# An antibody Fv against a THIF-type NAD/FAD binding fold protein

The binder covers a surface made of a short helix, the polar loop that follows it and neighbouring loops. This surface belongs to a THIF-type NAD/FAD binding fold domain-containing protein from a Euryarchaeota archaeon, and the sequence may be just one domain of it.

Target: MSQLDGYDVVVVAVDRPVARVLVHNNSERWIDLRCGGDGMIALDYQSDSNLVETMTPLDQAPASCQILGSIKAGNVQMGYALAAAHGAQWLVQNLRELSGLPFRPTPARMYSLTFGELEFPEVPELIAGGDE

Starting Fv: VH: DVQLQESGPSLVKPSQTLSLTCSVTGDLISNYRSSWIRKFPGNRLEYMGFVKVSGYTAYNPSLKSRISITRDTSKNQYYLDLNSVTTEDTATYYCANRQPEYWGQGTLVTVSA VL: DIVLTQSPATLSVTPGNSVSLSCRASQSIEDYLHWYQQKSHESPRLLIKYASTLESGIPSRFSGSGSGTDFTLSINSVETEDFGMYFCQQSFSEMRTFGGGTKLEIK

Predicted structure:
Amino acid sequence: MSQLDGYDVVVVAVDRPVARVLVHNNSERWIDLRCGGDGMIALDYQSDSNLVETMTPLDQAPASCQILGSIKAGNVQMGYALAAAHGAQWLVQNLRELSGLPFRPTPARMYSLTFGELEFPEVPELIAGGDE
Amino acid sequence: DVQLQESGPSLVKPSQTLSLTCSVTGDLISNYRSSWIRKFPGNRLEYMGFVKVSGYTAYNPSLKSRISITRDTSKNQYYLDLNSVTTEDTATYYCANRQPEYWGQGTLVTVSA
Amino acid sequence: DIVLTQSPATLSVTPGNSVSLSCRASQSIEDYLHWYQQKSHESPRLLIKYASTLESGIPSRFSGSGSGTDFTLSINSVETEDFGMYFCQQSFSEMRTFGGGTKLEIK
């Protein structure tokens, strides 16, 4: 397929849950990058929709990627840099896929520089149309 | 130049399953959300459900127990199955993708004894 | 479930006059509102996306405005080819919903 014109690829790195959900509902190919402290969470359009919903509560307050007081104490955390690197890799591989080139997947993950890869929480049954 | 076309029976008996096929040319169904929409007599549109690029499906709650949307990416086709139809399911059925932005021509399905 | 209420149900107009069609949402949908035209024996055609963005190839006499709960489609100097049904549709929620439609007919 050679029709790459008009494809939208969206990188979401906002701190408001409603804005994330609106991208999820209105874009076909997206990645949702989140960070906190030394860690990151990456979800994308291929992630389990129930997981994405569970991890995006609409009443969640916006939060900074830095832990409160870390900058003042000289303890800057690098979760934001980890999220940015993951997003850049994801973007390059997705653009290669859309161009018909060899590519490698960049899977959704939860990661802490201190603890390594973390398991996503167990997913309750959530489906579109309000079953739960 | 994306084109969608519905195919399937135009007459279905009550209690049977309505099965429709959407054939797509000019783009891959694996690239966009694929939807089914119907228009009742009286010009009311109902969004029936969709399948995302990931394969995740969601259905209008009014149809949830009766509807199934599936796809075959190797044939670039996706499908509607609507079980246990009644005369109230008589409508013009459209397949559509994206927003939806591209729509098929529509196929009238009459449910009649 | 987000309900879209279109008014009026039918609008009679003489070609050359301008009209406005209303769509009201049961809750705020920000600007995630789209407008479609459907002429007899045709498939719906997207006119306006995201409340006010004119779709490519649609005549500039069509325009959209509004946000939140109240939205308007305007047609400046209606032409004979404009008669038909007009629907609004929201994409704020995962499950899209359509308004009940407004029939634009010749007076």

Binder residues are marked VH or VL and numbered sequentially along each chain, not by an antibody scheme. Initially, VL covers target L22, N25 and N26, while VH meets target Y7, E28, Y45, Q46 and S49.

All structures here are computed, and each outcome reflects a predicted interface rather than a measured affinity. Each step is compared with the reference, the best design so far.

## The helix and the Y45–S49 stretch

Problem 1. VH P100 has no steady target contact, and VL Y32 rests against target L22 and N26. Is a variant with VH P100→L and VL Y32→F predicted to hold on more tightly?

Solution. Seemingly not; its modelled grip loosens. The variant has no reliable pose, so contacts cannot explain the loss or assign it to either mutation. The starting design remains the reference.

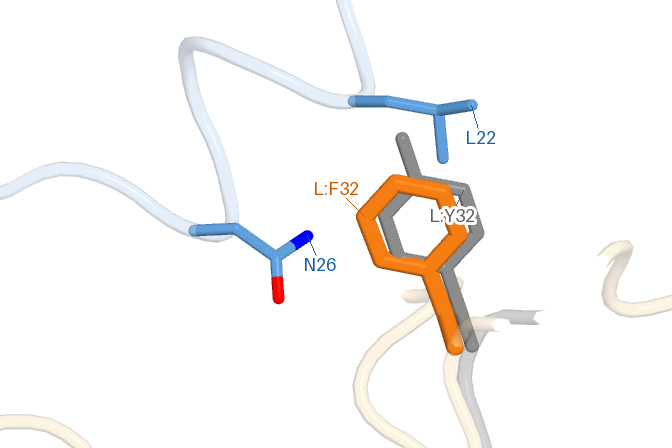
VL Y32→F near target L22 and N26, with the old side chain gray, the new one orange and target residues blue. These views use one predicted model apiece and draw its polar contacts as dashes; some don't hold up in repeat predictions, and the text doesn't count them.

Problem 2. VH V53 lies against target Y45. Does V53→I make the binder stick better in the prediction?

Solution. Yes, predicted binding improves. VH I53 touches both target Y45 and E28, and the pose shifts, loosening VH S54 from target Q46. The extra carbon probably fills space between the two target residues. This variant becomes the reference.

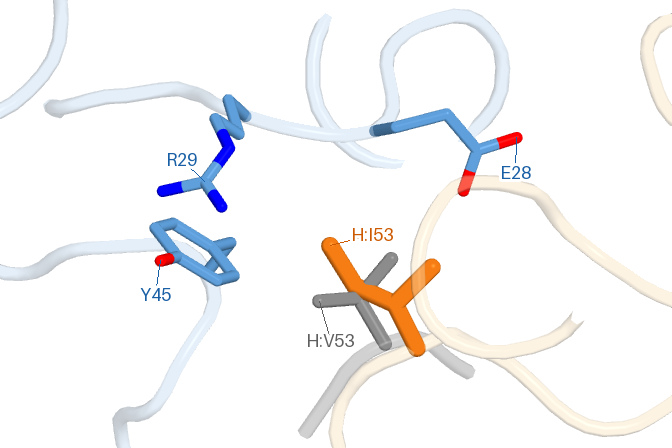
VH V53→I beside target E28, R29 and Y45.

Problem 3. VH Y56 sits against target S49, and VL S93 grazes target N25. How would predicted binding shift with VH Y56→R and VL S93→Y?

Solution. It would probably not shift. VH R56 contacts target S47 and D48 and hydrogen-bonds to the S47 backbone, while VL Y93 still only grazes target N25. VH R33 gains a salt bridge to target E28 and a bond to the target S27 backbone. Why these additions bring no benefit is unclear, and neither mutation is kept.

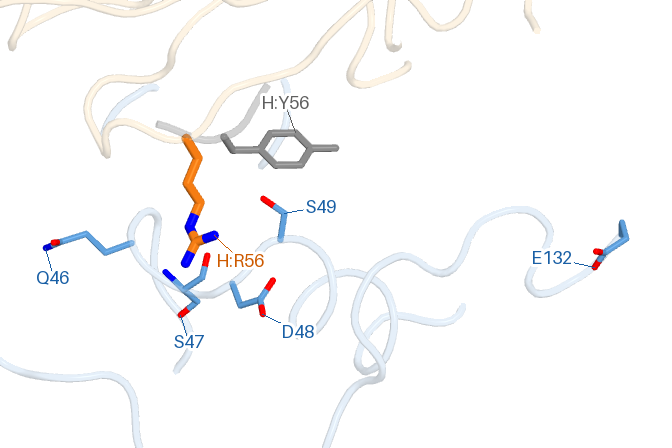
VH Y56→R with target Q46, S47, D48, S49 and E132.

Problem 4. VH S54 lightly brushes target Y45 and Q46. Would S54→L be expected to compromise the hold?

Solution. Yes, the predicted hold is far weaker. No dependable pose emerges, so any reason is tentative, but leucine may be too bulky or too greasy for this spot. Serine stays.

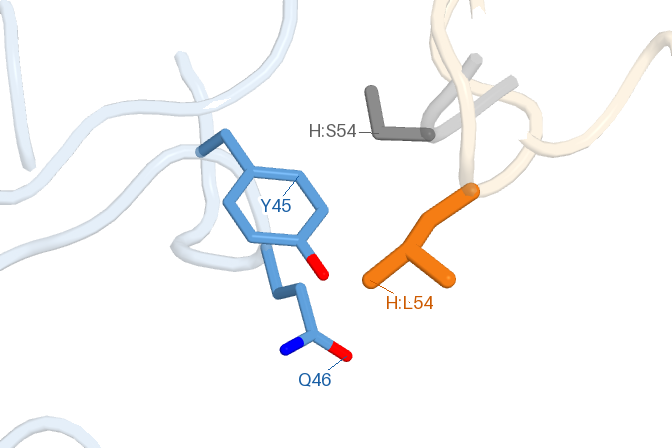
VH S54→L beside target Y45 and Q46.

## The L22–E28 segment and the Y7 loop

Problem 5. VL Y32 touches target L22 and N26, and VL S93 skims target N25. Are VL Y32→I and S93→Y together expected to increase affinity?

Solution. Yes, an increase is expected. VL I32 touches only target L22, and VL Y93 skims target N25 and L58. In the shifted pose, VL F92 leaves target L22, VH K52 bonds to target S49, and VH R33 gains the target S27 backbone bond and E28 salt bridge. Removing the ring at VL 32 may let the Fv settle differently, though this step cannot separate the mutations. Both enter the reference.

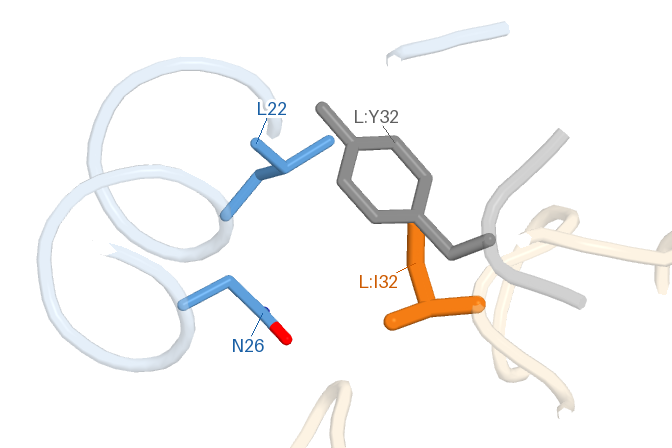
VL Y32→I near target L22 and N26.

Problem 6. VH R33 bonds to the target S27 backbone and engages target E28 through packing, a salt bridge and its own backbone. Does the R33→F variant hold on more tightly in the model?

Solution. Seemingly not; its predicted grip loosens greatly. VH F33 keeps the packing and backbone bond with target E28, but a neutral ring can supply neither of arginine's polar side-chain links, which probably explains the loss. The pose shifts, separating VH K52 from target S49 and VL F92 from target V21 and L58. Arginine stays.

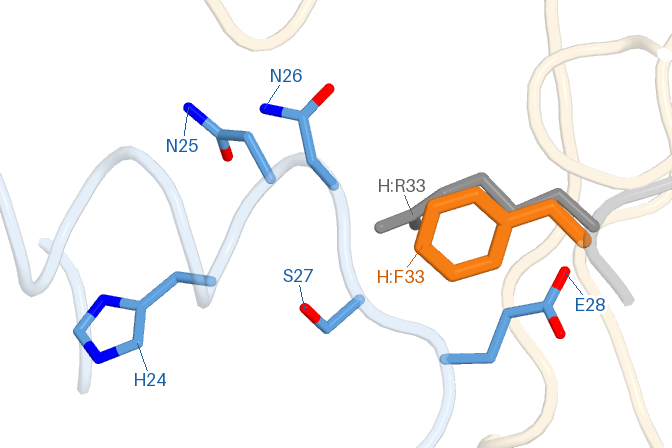
VH R33→F along target H24 to E28.

Problem 7. VH Y32 lies against target G6 and Y7, and VL I32 against target L22. Do VH Y32→H and VL I32→Y improve predicted binding?

Solution. No, predicted binding is far worse. VH H32 retains only target Y7, while VL Y32 reaches target N26 again. VH R33 loses its S27 bond and E28 salt bridge, and VH K52 trades target S49 for the H24 backbone. This undoes the polar gains of step 5, hinting at the VL ring, although histidine may share the blame. Neither is kept.

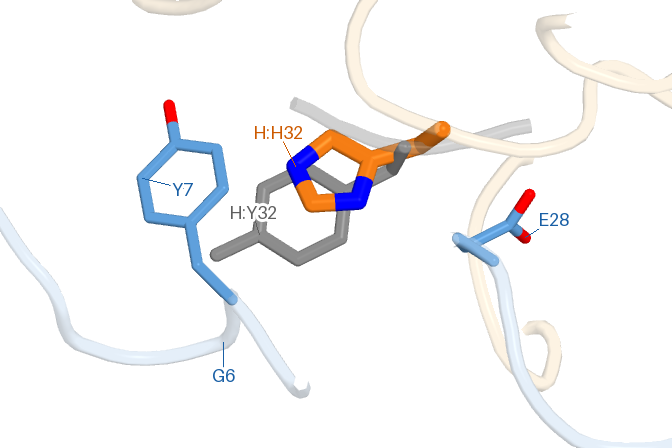
VH Y32→H with target G6, Y7 and E28.

## Around target S49 and D131

Problem 8. In the current reference, VH Y56 rests on target S47 and D48. How would predicted binding respond to Y56→R alone?

Solution. It would probably strengthen, and this variant becomes the reference. VH R56 keeps those contacts, bonds to the target Q46 backbone and forms a salt bridge with target D131. VH I53 also reaches target R29, while VL F92 leaves target V18. A flexible hydrogen-bond donor seems to suit this polar stretch in the present pose. The variant differs from that of step 3 only in having isoleucine for tyrosine at VL 32, which points to a benefit from that isoleucine too.

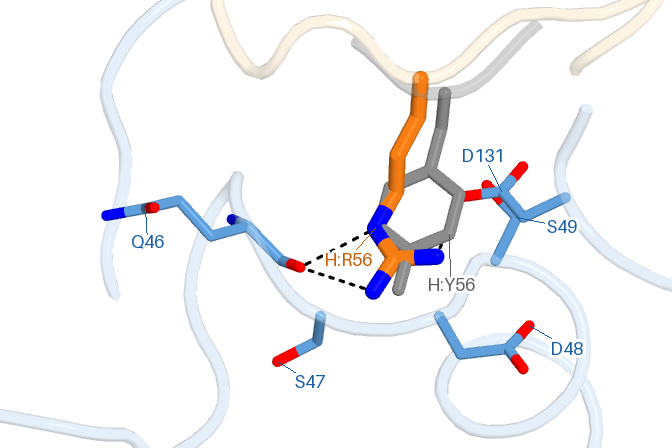
VH Y56→R with target Q46 to S49 and D131.

Problem 9. VL F92 contacts target V21 and L58 and bonds through its backbone to target N25. VL E94 bonds to target S49, close to the like charge of target D131. Would VL F92→W and E94→D be expected to compromise the hold?

Solution. Yes, they likely compromise the predicted hold. VL W92 keeps the old contacts and adds target V18, and VL D94 still bonds to target S49 without the close approach to D131. These contacts do not explain the decline, and neither mutation can be singled out. Both are dropped.

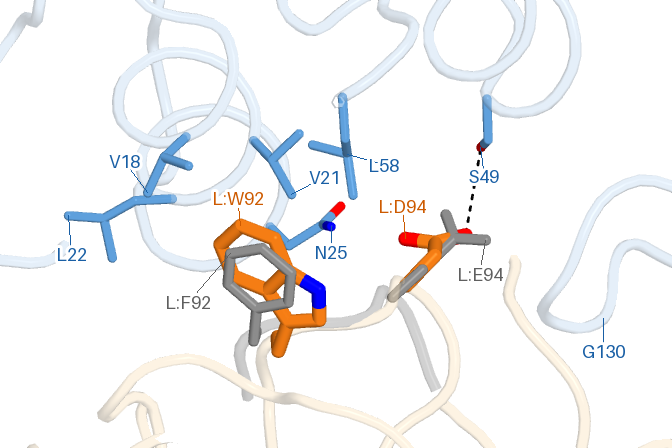
VL F92→W and E94→D among target V18, V21, L22, N25, S49 and L58.

## The helix face and the C-terminal tail

Problem 10. VL R96 hydrogen-bonds to the target N25 backbone. Is R96→F expected to increase affinity?

Solution. No; a decrease is expected. VL F96 merely brushes target N25, and VH R33 loses its S27 bond and its packing on E28. New contacts from VH V51, G55 and T57 to the target's tail, at G130 and E132, apparently do not compensate. The backbone carbonyl at the helix end probably wants a donor, so arginine stays.

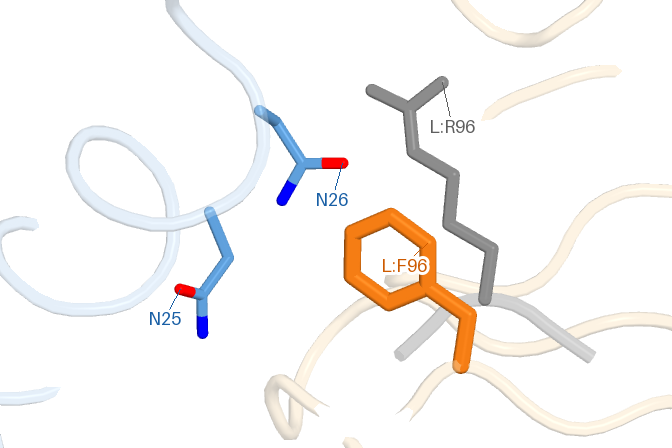
VL R96→F beside target N25 and N26.

Problem 11. VL E30 touches target V18, and VL E94 bonds to target S49. Is a variant with VL E30→F and E94→G predicted to hold on more tightly?

Solution. Seemingly not; its modelled grip is far looser. VL F30 still touches target V18, VL G94 has no lasting contact, and VL Y93 now engages target E53 and L58. Glycine removes the S49 bond and may make the loop too flexible, but the phenylalanine could also be responsible. Neither is kept.

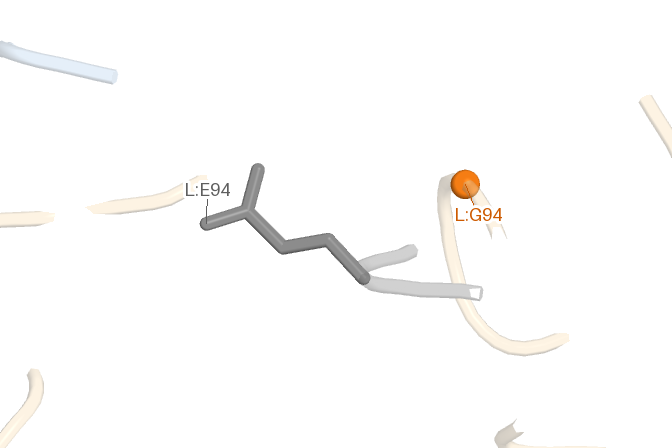
VL E94→G, with the old binder laid onto the new pose and no target residue near enough to draw.

Problem 12. VH T57 only just reaches target D131. Does T57→V make the binder stick better in the prediction?

Solution. No, predicted binding stays roughly where it was. VH V57 makes no steady contact, suggesting that the threonine's light touch contributes little. The reference is unchanged.

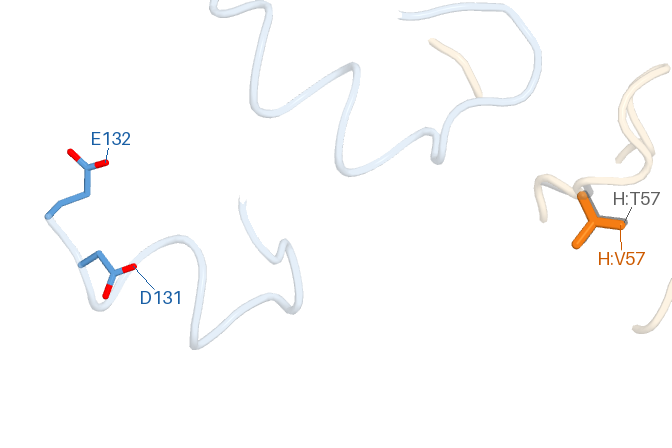
VH T57→V near target D131 and E132.

Problem 13. VL I32 lies against target L22. How would predicted binding shift with I32→F?

Solution. It would likely weaken, by a large margin. VL F32 touches target M1, L22 and N26, and VL F92 regains L22, yet VH R33 loses its target S27 bond. As with tyrosine, a ring here may keep the Fv from seating well, despite touching more of the target. Isoleucine stays.

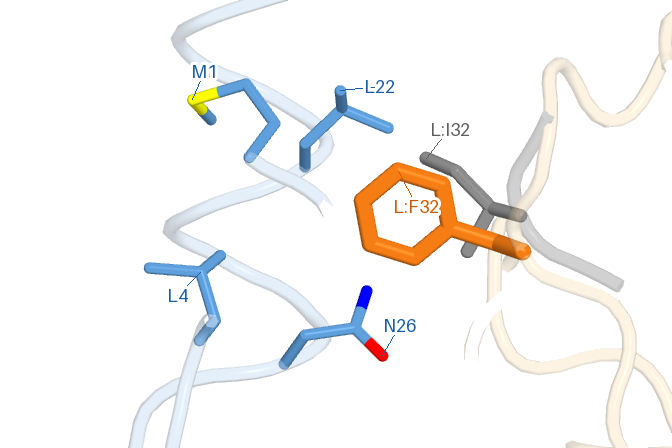
VL I32→F with target M1, L4, L22 and N26.

Problem 14. VL F92 lies on target V21 and L58, with its backbone bonded to target N25. Would F92→P be expected to compromise the hold?

Solution. Yes, the predicted hold suffers severely, and no trustworthy pose is found. Proline lacks both the aromatic ring and a backbone NH, and it may reshape the loop; any of these could matter. Phenylalanine stays.

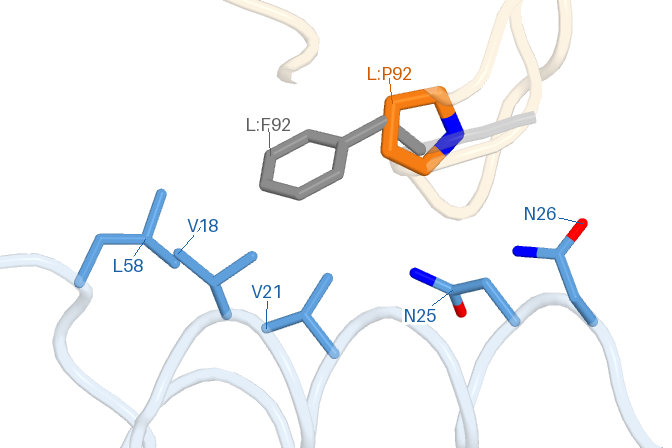
VL F92→P, with the variant laid onto the earlier pose, near target V18, V21, N25, N26 and L58.

## The Q46–S49 stretch and VL CDR-L2

Problem 15. VH R56 bonds to the target Q46 backbone, touches target S47 and D48, and pairs with target D131. Is R56→Q expected to increase affinity?

Solution. No; no change is expected. VH Q56 bonds to the target backbone at S47 and S49, while VH K52 and VL E94 lose their S49 bonds. The salt bridge thus seems dispensable, and hydrogen bonding to this backbone may be what arginine and glutamine both offer. The reference keeps arginine.

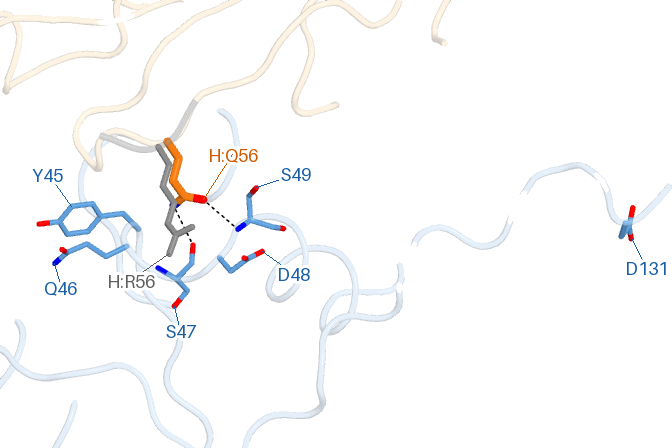
VH R56→Q along target Y45 to S49 and D131.

Problem 16. VL S52 has no steady target contact. Does the S52→D variant hold on more tightly in the model?

Solution. Seemingly not; its predicted grip stays similar. VL D52 also stays clear of the target, which probably explains the indifference, although VH R56 adds a bond to the target S47 backbone. The mutation is not kept.

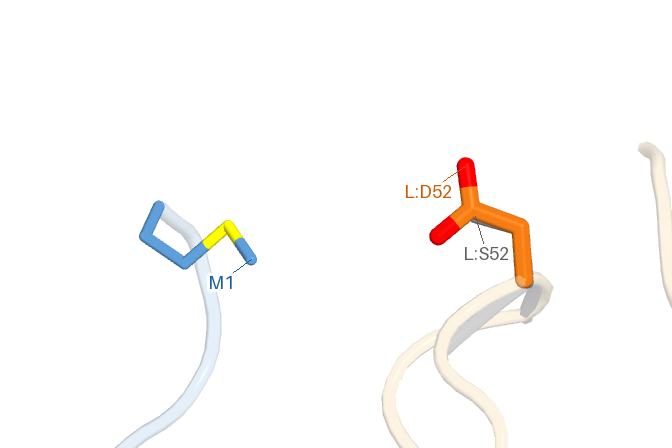
VL S52→D near target M1.

## What this target wants

The best design comes from step 8 and carries VH V53→I, VH Y56→R, VL Y32→I and VL S93→Y. Its modelled interface is confident, and its predicted binding is far better than the starting design's.

Final Fv: VH: DVQLQESGPSLVKPSQTLSLTCSVTGDLISNYRSSWIRKFPGNRLEYMGFVKISGRTAYNPSLKSRISITRDTSKNQYYLDLNSVTTEDTATYYCANRQPEYWGQGTLVTVSA VL: DIVLTQSPATLSVTPGNSVSLSCRASQSIEDILHWYQQKSHESPRLLIKYASTLESGIPSRFSGSGSGTDFTLSINSVETEDFGMYFCQQSFYEMRTFGGGTKLEIK

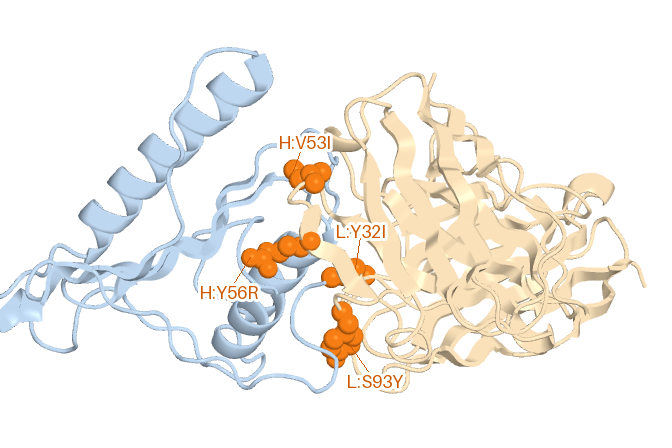
The whole final complex, with the target pale blue, the binder pale orange and side chains that differ from the start as orange spheres.

The predictions favor polar partners for target N25 to E28. Arginine at VH 33 serves target S27 and E28, and arginine at VL 96 serves the target N25 backbone. VL S91 bonds to target N26 and VH N31 to target Y7, though neither is varied here.

They also favor carefully sized hydrophobic side chains: isoleucine at VL 32 against target L22, phenylalanine at VL 92 against target V21 and L58, and isoleucine at VH 53 against target E28, R29 and Y45. Along target Q46 to S49, they favor a small serine at VH 54 and a flexible donor at VH 56, either arginine or glutamine. The mutations tried at VH 57 and VL 52 make little difference, and the value of VL Y93 alone is unresolved.

The predictions argue against phenylalanine in place of the VH 33 or VL 96 arginine, an aromatic ring at VL 32, leucine at VH 54 and proline at VL 92. Extra contacts alone are a poor guide, since several variants gain them while their predicted binding falls.